# Designing a minibinder against the bacterial UPF0301 protein CL908_01355

Target sequence: MSRSELCSSLLVAMPQLSDPNFRRAVVLLVHHDAESTFGLVLNRDVELSVRELCESLEFHWNGHPTAEVNWGGPVESNIGWLLFQDDLDTVLAEEVEDGQVSRLEGELCFAGSMDVLRQLAEHPPSDLRIFLGYAGWGSGQLESELAQGAWVVAPLSPEVVFDIPNDEMWDHVLRAMKIDPATLISTAGVH

Starting binder sequence: SYFRRFKKIYRKLIEAFIRLIRALIEKEEDDDDEFDDEIDDIFDELEKLFRHSLDFELARILRAAANGDPEEWERDLEILERLLQ

A model of the two together, with the target as the first chain:
């Protein structure tokens, strides 16, 4: 029995991908099975500060005053998602119920719950990103897009998730894969 | 799978919100304390379900329900019913 090993991978959009939502996108795959696939776009912003978002929930945000919310994808723009690092299970002051936090790989944690956001807003770790919306694929759709060359699959790197600026991320991941971005731009018919 | 569980819990959450808003409308129209126990039970259910979701529209709807503004309730019911589609 084969499990999908695409979970916790990065998808890097190729010029063949015609959907403008994903032009030059870097997507973290969080969930992949036979019926559906779920990911977060890492390298796009929403014009909304984390402070504004937290205030709409009646939370005080104790982190960086200019922290921005990220656009995770076109689906369900009202739903929030959290990526953070937690090496020793010390980032959350209170225990949360099983299933509220998923450990994707290594120290990287994923959550989509009010309890987790409340605690992170009180004592935000340095490696925390907040997203609105997500990217979804139906049954067989991602496999079809991969077969058409629409995506390059890259390994998950916490450095990419937290340390690389959004406007540098696409190029950075391609170069880490030994793909020169200039060869894609100069030979593709999309420009 | 996580996503399948998420969708199942999210649907139950929306359905509980619909029941809440309908009960609040009926209490307001009938001025009947009989709905108080039902409303309390639904809030307890919502507390359990909402912990598993981070939905900013539902958070606003919950706040409006707690503030007792019936003009928002009909609009919010329409929003909730659309989310089930």
């Amino acid at each position: 029995m084969s499990r999908s090993e695409l979970c916790s991978s990065l998808l890097v959009a190729m010029p063949q991908l015609s959907d403008p939502n994903f032009r030059r996108a870097v997507v973290l795959l969080v969930h992949h099975d036979a019926e559906s696939t779920f990911g977060l776009v890492l390298n796009r912003d929403v014009e909304l500060s984390v402070r504004e978002l937290c205030e709409s929930l009646e939370f005080h945000w104790n982190g960086h005053p200019t922290a921005e919310v990220n656009w995770g994808g076109p689906v369900e723009s009202n739903i929030g998602w959290l990526l953070f690092q937690d090496d020793l299970d010390t980032v959350l002051a209170e225990e949360v119920e099983d299933g509220q936090v998923s450990r994707l790989e290594g120290e990287l944690c994923f959550a989509g719950s009010m309890d987790v956001l409340r605690q992170l807003a009180e004592h935000p770790p340095s490696d925390l990103r907040i997203f609105l919306g997500y990217a979804g694929w139906g049954s067989g759709q991602l496999e079809s897009e991969l077969a058409q060359g629409a995506w390059v699959v890259a390994p998950l790197s916490p450095e990419v998730v937290f340390d690389i600026p959004n406007d540098e991320m696409w190029d950075h991941v391609l170069r880490a894969m030994k793909i020169d971005p200039a060869t894609l731009i100069s030979t593709a018919g999309v420009h | 799978s996580y996503f399948r569980r998420f969708k199942k819990i999210y649907r139950k959450l929306i359905e509980a919100f619909i029941r809440l808003i309908r009960a609040l409308i009926e209490k307001e129209e009938d001025d009947d304390d009989e709905f108080d126990d039902e409303i309390d039970d639904i809030f307890d259910e919502l507390e359990k379900l909402f912990r598993h979701s981070l939905d900013f529209e539902l958070a606003r709807i919950l706040r409006a329900a707690a503030n007792g503004d019936p003009e928002e309730w009909e609009r919010d019911l329409e929003i909730l019913e659309r989310l089930l589609q």

All structures and binding effects here are computed predictions, not measurements.

## Step 1

Binder Tyr2 rests on target Phe110, and binder Phe56 meets target Leu53, Leu57 and Leu132. Are p.Tyr2Phe and p.Phe56Leu expected to enhance or reduce affinity?

Prediction: Expected to enhance it. Both enter the template, the best design so far, on which each step builds.

Phe2 adds target Trp81, while Leu56 keeps all three leucines and a backbone hydrogen bond to target Asn78. Either smaller side chain may fit its hydrophobic patch better.

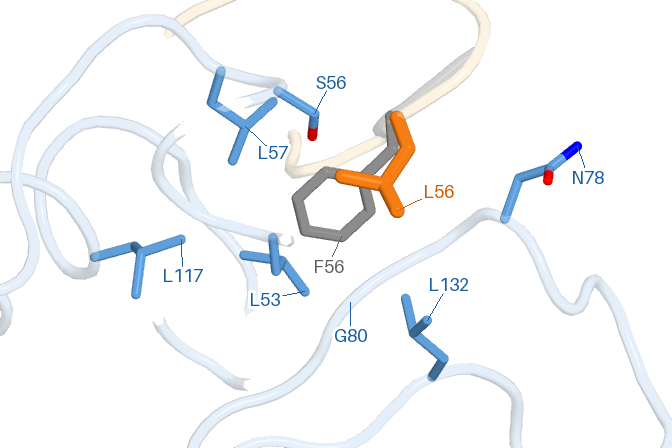
Binder p.Phe56Leu (old side chain gray, new orange) among target Leu53, Leu57 and Leu132 (blue). Throughout, dashed lines are the polar contacts of just the one model drawn; the text follows the consensus of the predictions, so the two can differ.

## Step 2

Binder Phe6, in helix 1, touches target Ile79 and Trp81; binder loop residue Leu54 nestles against target Leu82, Met114 and Leu117. On a budget reserved for better binders, does p.Phe6Pro with p.Leu54Phe qualify?

Prediction: It doesn't; modelled binding goes down.

Phe54 reaches additional target residues, but Pro6 makes no lasting contact, the binder shifts, and its Phe2 leaves target Trp81 and Phe110. Proline may distort the helix, or the larger ring may displace the loop.

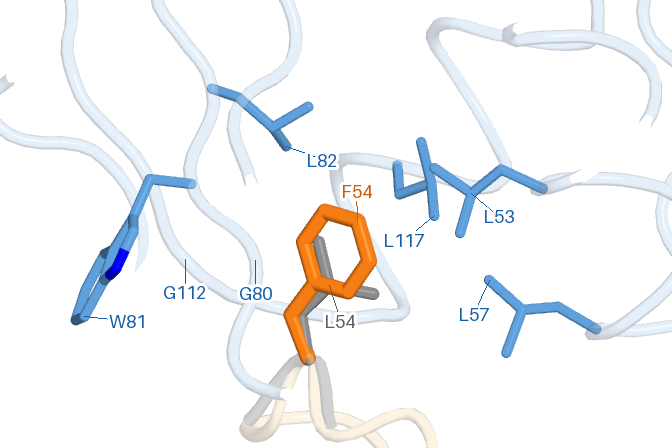
Binder p.Leu54Phe beside target Trp81, Leu82 and Leu117.

## Step 3

Binder Arg5 hydrogen-bonds to the backbone of target Gly99, and binder Leu56 sits among the target's leucines. Are p.Arg5Ile and p.Leu56Trp likely to hurt the interaction?

Prediction: Yes, they likely hurt it badly.

Ile5 has no stable partner, and Trp56 keeps target Leu53 but loses Leu57 and Leu132. Isoleucine's side chain cannot hydrogen-bond, and tryptophan may be too bulky here.

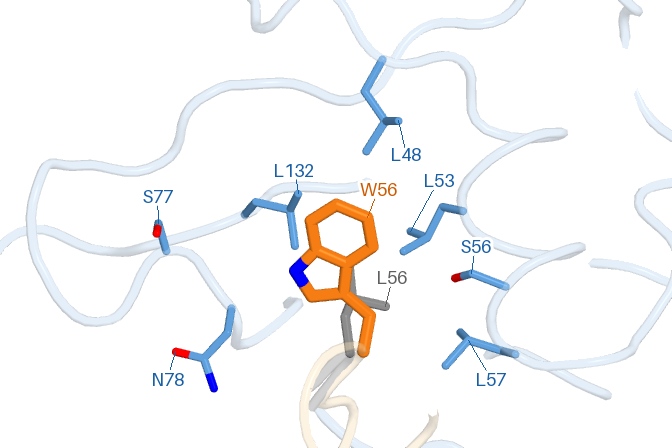
Binder p.Leu56Trp near target Leu53, Leu57 and Asn78.

## Step 4

Binder Arg4 forms a salt bridge with target Glu35, and binder Glu57 leans on target Asn78. Should p.Arg4His with p.Glu57Gly raise or lower affinity?

Prediction: Expected to lower it sharply.

His4 loses the bridge and Gly57 only grazes Asn78. Histidine is shorter and mostly uncharged, and glycine may loosen helix 3, so either could contribute.

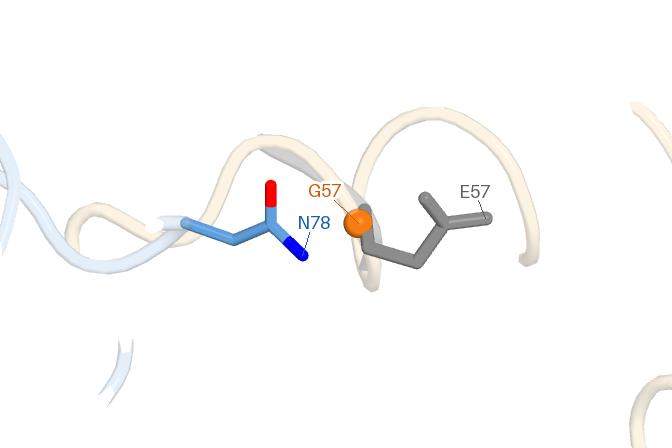
Binder p.Glu57Gly next to target Asn78.

## Step 5

In the binder's loop, Ser53 shares a backbone hydrogen bond with target Met114, and Asp55 touches target Ile79. Does p.Ser53Gly with p.Asp55Ile earn a place in the budget?

Prediction: No; computed binding falls steeply.

No reliable bound arrangement emerges, so new contacts are unknown. Added flexibility or the loss of a polar side chain may unsettle the loop.

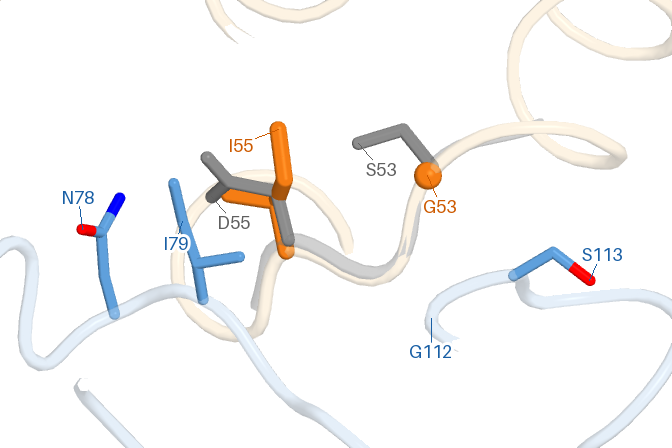
Binder p.Ser53Gly and p.Asp55Ile with target Asn78, Ile79, Gly112 and Ser113.

## Step 6

Binder Phe6 covers target Ile79 and Trp81, while binder Ser53 pairs with the backbone of target Met114. Would p.Phe6Val and p.Ser53Asp harm binding?

Prediction: Yes, severe harm is expected.

Asp53 keeps the backbone bond, but binder Val6 and Phe2 both lack contact with target Trp81. Uncovering that ring may be costly, as may adding negative charge near an acidic surface.

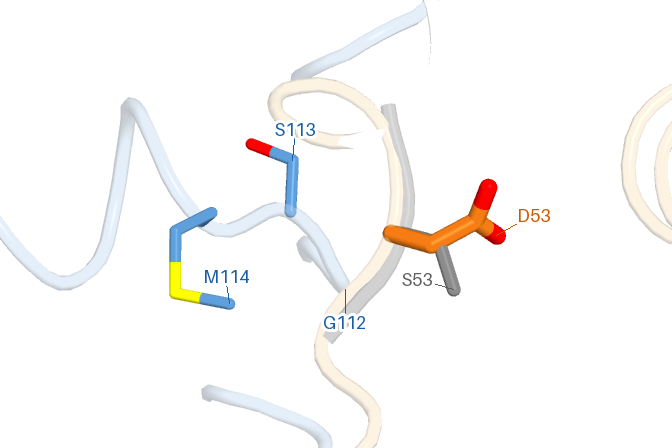
Binder p.Ser53Asp alongside target Gly112, Ser113 and Met114.

## Step 7

Binder Phe6 and Asp55 both touch target Ile79. Are p.Phe6Lys and p.Asp55Lys expected to be affinity-enhancing or affinity-reducing?

Prediction: Expected to be strongly reducing.

The binder cannot be placed with confidence. Two positive charges may be poorly accommodated around that hydrophobic isoleucine.

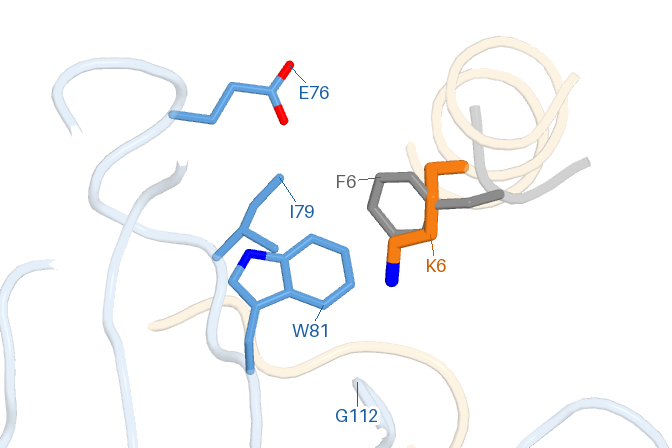
Binder p.Phe6Lys with target Glu76, Ile79 and Trp81.

## Step 8

Binder Tyr10 lies on target Ile79, and binder Leu54 makes backbone hydrogen bonds with target Gly80 and Gly112. Is p.Tyr10Trp with p.Leu54Tyr worth paying for?

Prediction: It isn't; predicted binding drops a long way.

The complex is too uncertain to interpret. Both side chains grow, so crowding is one possible cause.

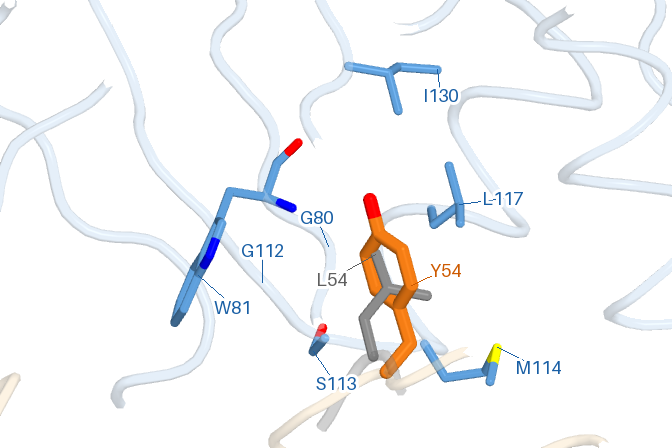
Binder p.Leu54Tyr with target Gly80, Met114 and Leu117.

## Step 9

Binder Asp55 contacts target Ile79; binder Arg63 bonds to the backbone of target Ser56 and forms a salt bridge with target Glu58. Are p.Asp55Ser and p.Arg63Val likely to weaken the interaction?

Prediction: Yes, it is expected to weaken greatly.

Ser55 only brushes the target. Val63 still touches Glu58 but loses both polar bonds. Aspartate may help shape the loop, though this pair cannot separate the two effects.

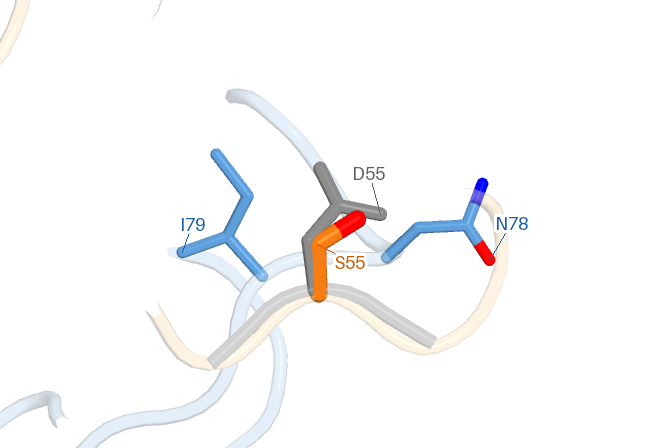
Binder p.Asp55Ser beside target Asn78 and Ile79.

## Step 10

Binder Ser1 hydrogen-bonds to target Asp33, and binder His52 to target Glu97. Which way should p.Ser1Asn and p.His52Asp move affinity?

Prediction: It is expected to fall.

Asn1 adds a hydrogen bond to target Glu35, but Asp52 loses Glu97 and scarcely reaches target Gln100. Repulsion between the acidic side chains plausibly outweighs the gain.

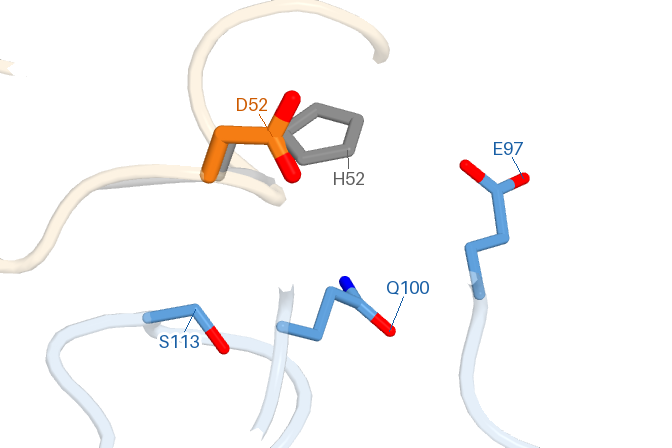
Binder p.His52Asp near target Glu97, Gln100 and Ser113.

## Step 11

Binder Leu54 occupies the pocket by target Leu82 and Leu117, while binder Ala59 skims target Leu57 and Met114. Does p.Leu54Arg with p.Ala59Val qualify as an improvement?

Prediction: It doesn't; modelled binding is far weaker.

There is no dependable pose to inspect. Burying arginine's charge in a hydrophobic pocket is a likely penalty, although valine could contribute.

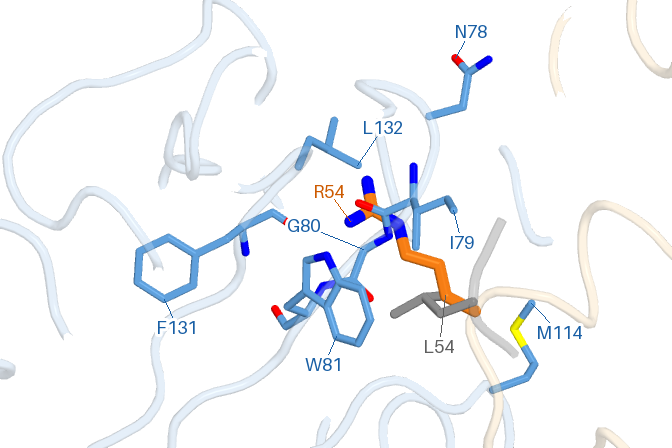
Binder p.Leu54Arg, overlaid on the template's pose, with target Gly80, Trp81 and Met114.

## Step 12

Binder Phe3 sits against target His31, Ser36, Phe38 and Tyr134, and binder His52 bonds to target Glu97. Might p.Phe3Arg and p.His52Phe damage the interaction?

Prediction: Yes, the computed damage is large.

Arg3 hydrogen-bonds to Tyr134 but abandons His31 and Phe38. Phe52 touches Glu97 without bonding to it. The aromatic patch probably prefers a ring, and the glutamate a hydrogen-bond donor.

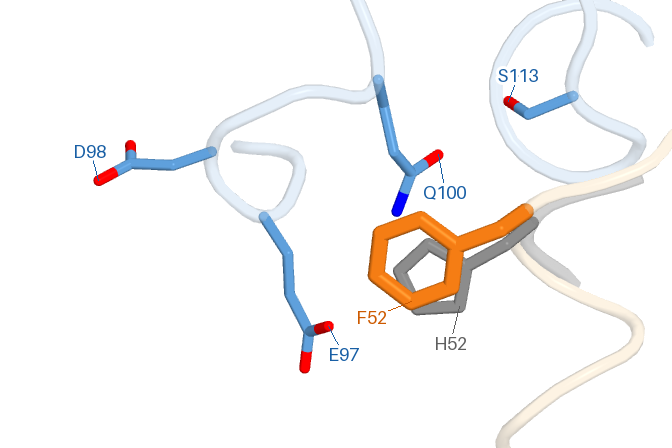
Binder p.His52Phe beside target Glu97, Asp98 and Gln100.

## Step 13

Binder Tyr10 meets target Ile79, and binder Leu54 fills the pocket by target Leu82. Is p.Tyr10Glu with p.Leu54Tyr expected to enhance or reduce affinity?

Prediction: Expected to reduce it greatly.

Glu10 hardly reaches Ile79, while Tyr54 adds hydrogen bonds to the backbones of target Trp81 and Phe131. These contacts do not readily explain the loss. Tyr54 also appears in step 8, making it a suspect, though neither step isolates it.

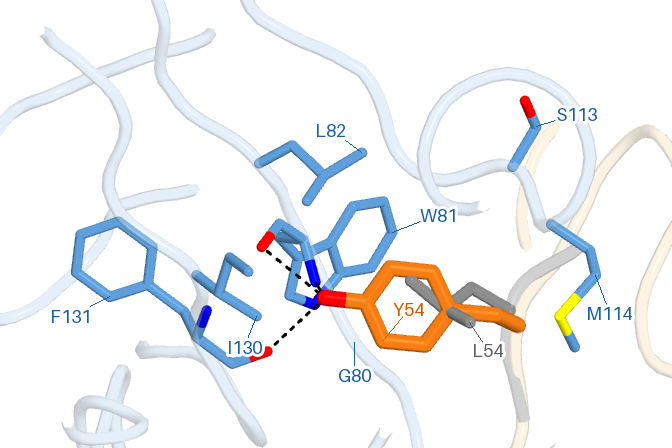
Binder p.Leu54Tyr among target Trp81, Leu82 and Phe131.

## Step 14

Binder Asp55 and Glu57 rest on target Ile79 and Asn78, respectively. Do p.Asp55Tyr and p.Glu57His merit the expense?

Prediction: They don't; predicted binding plunges.

No trustworthy complex results. Every variant replacing Asp55 fares poorly, suggesting that it supports the loop, though each carries a second change.

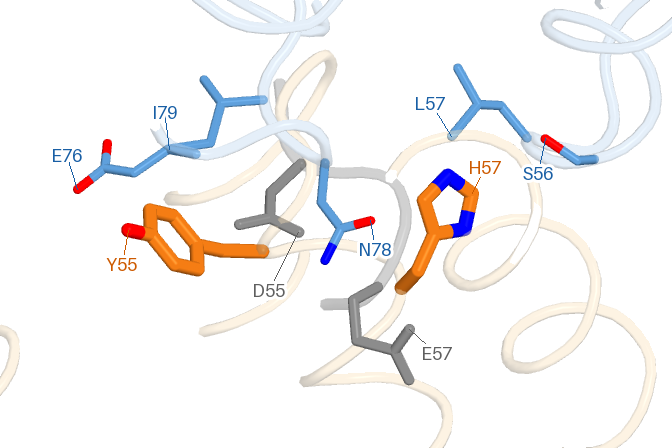
Binder p.Asp55Tyr and p.Glu57His, overlaid on the template's pose, near target Asn78 and Ile79.

## Step 15

Binder Tyr10 touches target Ile79, and binder Arg63 bonds to target Ser56 and Glu58. Are p.Tyr10Lys and p.Arg63Val likely to hurt binding?

Prediction: No, they are expected to help. Both join the template.

Lys10 lightly contacts target Glu76, perhaps offering some charge attraction, and Val63 settles against target Leu57 and Glu58. A backbone bond to target Met114 passes from binder Arg51 to Phe50. Since valine is tolerated here, the loss in step 9 more likely reflects p.Asp55Ser.

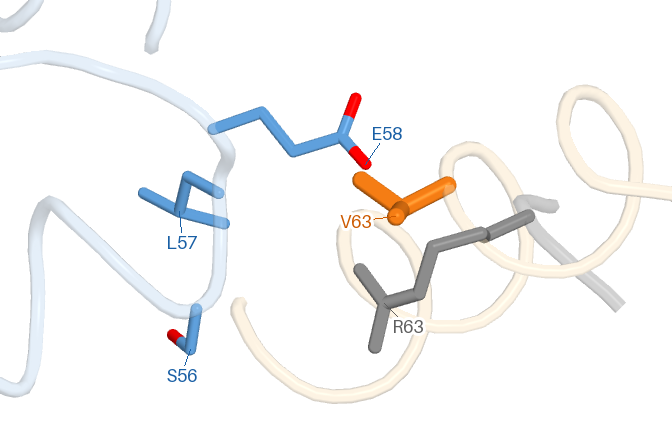
Binder p.Arg63Val beside target Ser56, Leu57 and Glu58.

## Step 16

Binder Phe6 contacts target Ile79 and Trp81. Binder Arg51, in helix 2, touches target Gln100 and Asp115 and forms a salt bridge with target Glu97. Should p.Phe6Gln and p.Arg51Lys raise or lower affinity?

Prediction: Expected to raise it. The template takes both.

Gln6 retains Trp81, and Lys51 preserves the salt bridge while losing a hydrogen bond to Gln100. Glutamine may be tolerated because, unlike proline or valine, it still reaches the tryptophan. The contacts leave the gain itself unexplained.

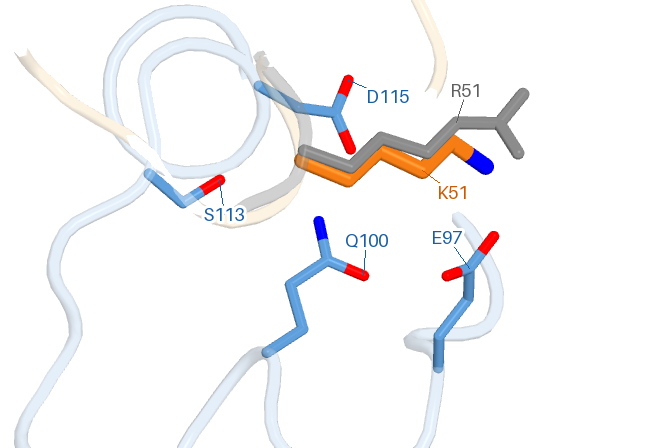
Binder p.Arg51Lys with target Glu97, Gln100, Ser113 and Asp115.

## What this target wants

The best design carries p.Tyr2Phe, p.Phe6Gln, p.Tyr10Lys, p.Arg51Lys, p.Phe56Leu and p.Arg63Val. It is predicted to bind far better than the start, with a confidently modelled interface.

Final sequence: SFFRRQKKIKRKLIEAFIRLIRALIEKEEDDDDEFDDEIDDIFDELEKLFKHSLDLELARILVAAANGDPEEWERDLEILERLLQ

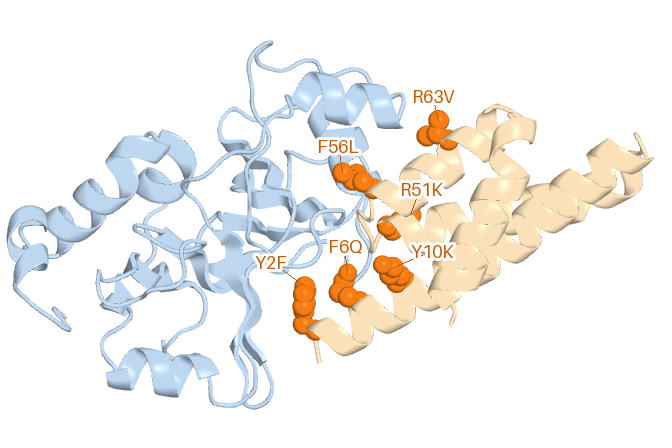
The final complex, with the target pale blue, the binder pale orange and side chains that differ from the start as orange spheres.

The predictions favor a binder loop whose backbone pairs with target Gly80, Gly112 and Met114, with leucines at binder positions 54 and 56 filling hydrophobic sites and Asp55 kept between them. Nearby, they favor a positive charge at binder position 51 and a hydrogen-bonding His52, both facing target Glu97.

In helix 1, they favor Phe2 and Phe3 on the target's aromatic patch, Arg4 opposite target Glu35, and a residue at position 6 that reaches target Trp81. Lysine at binder position 10 and valine at 63 suit the edges of the interface.

The predictions argue against rings or charge at binder position 54, tryptophan at 56, acids at 52 or 53, and proline or glycine in the contacting helices. Because the changes come in pairs, each single-position preference remains an inference.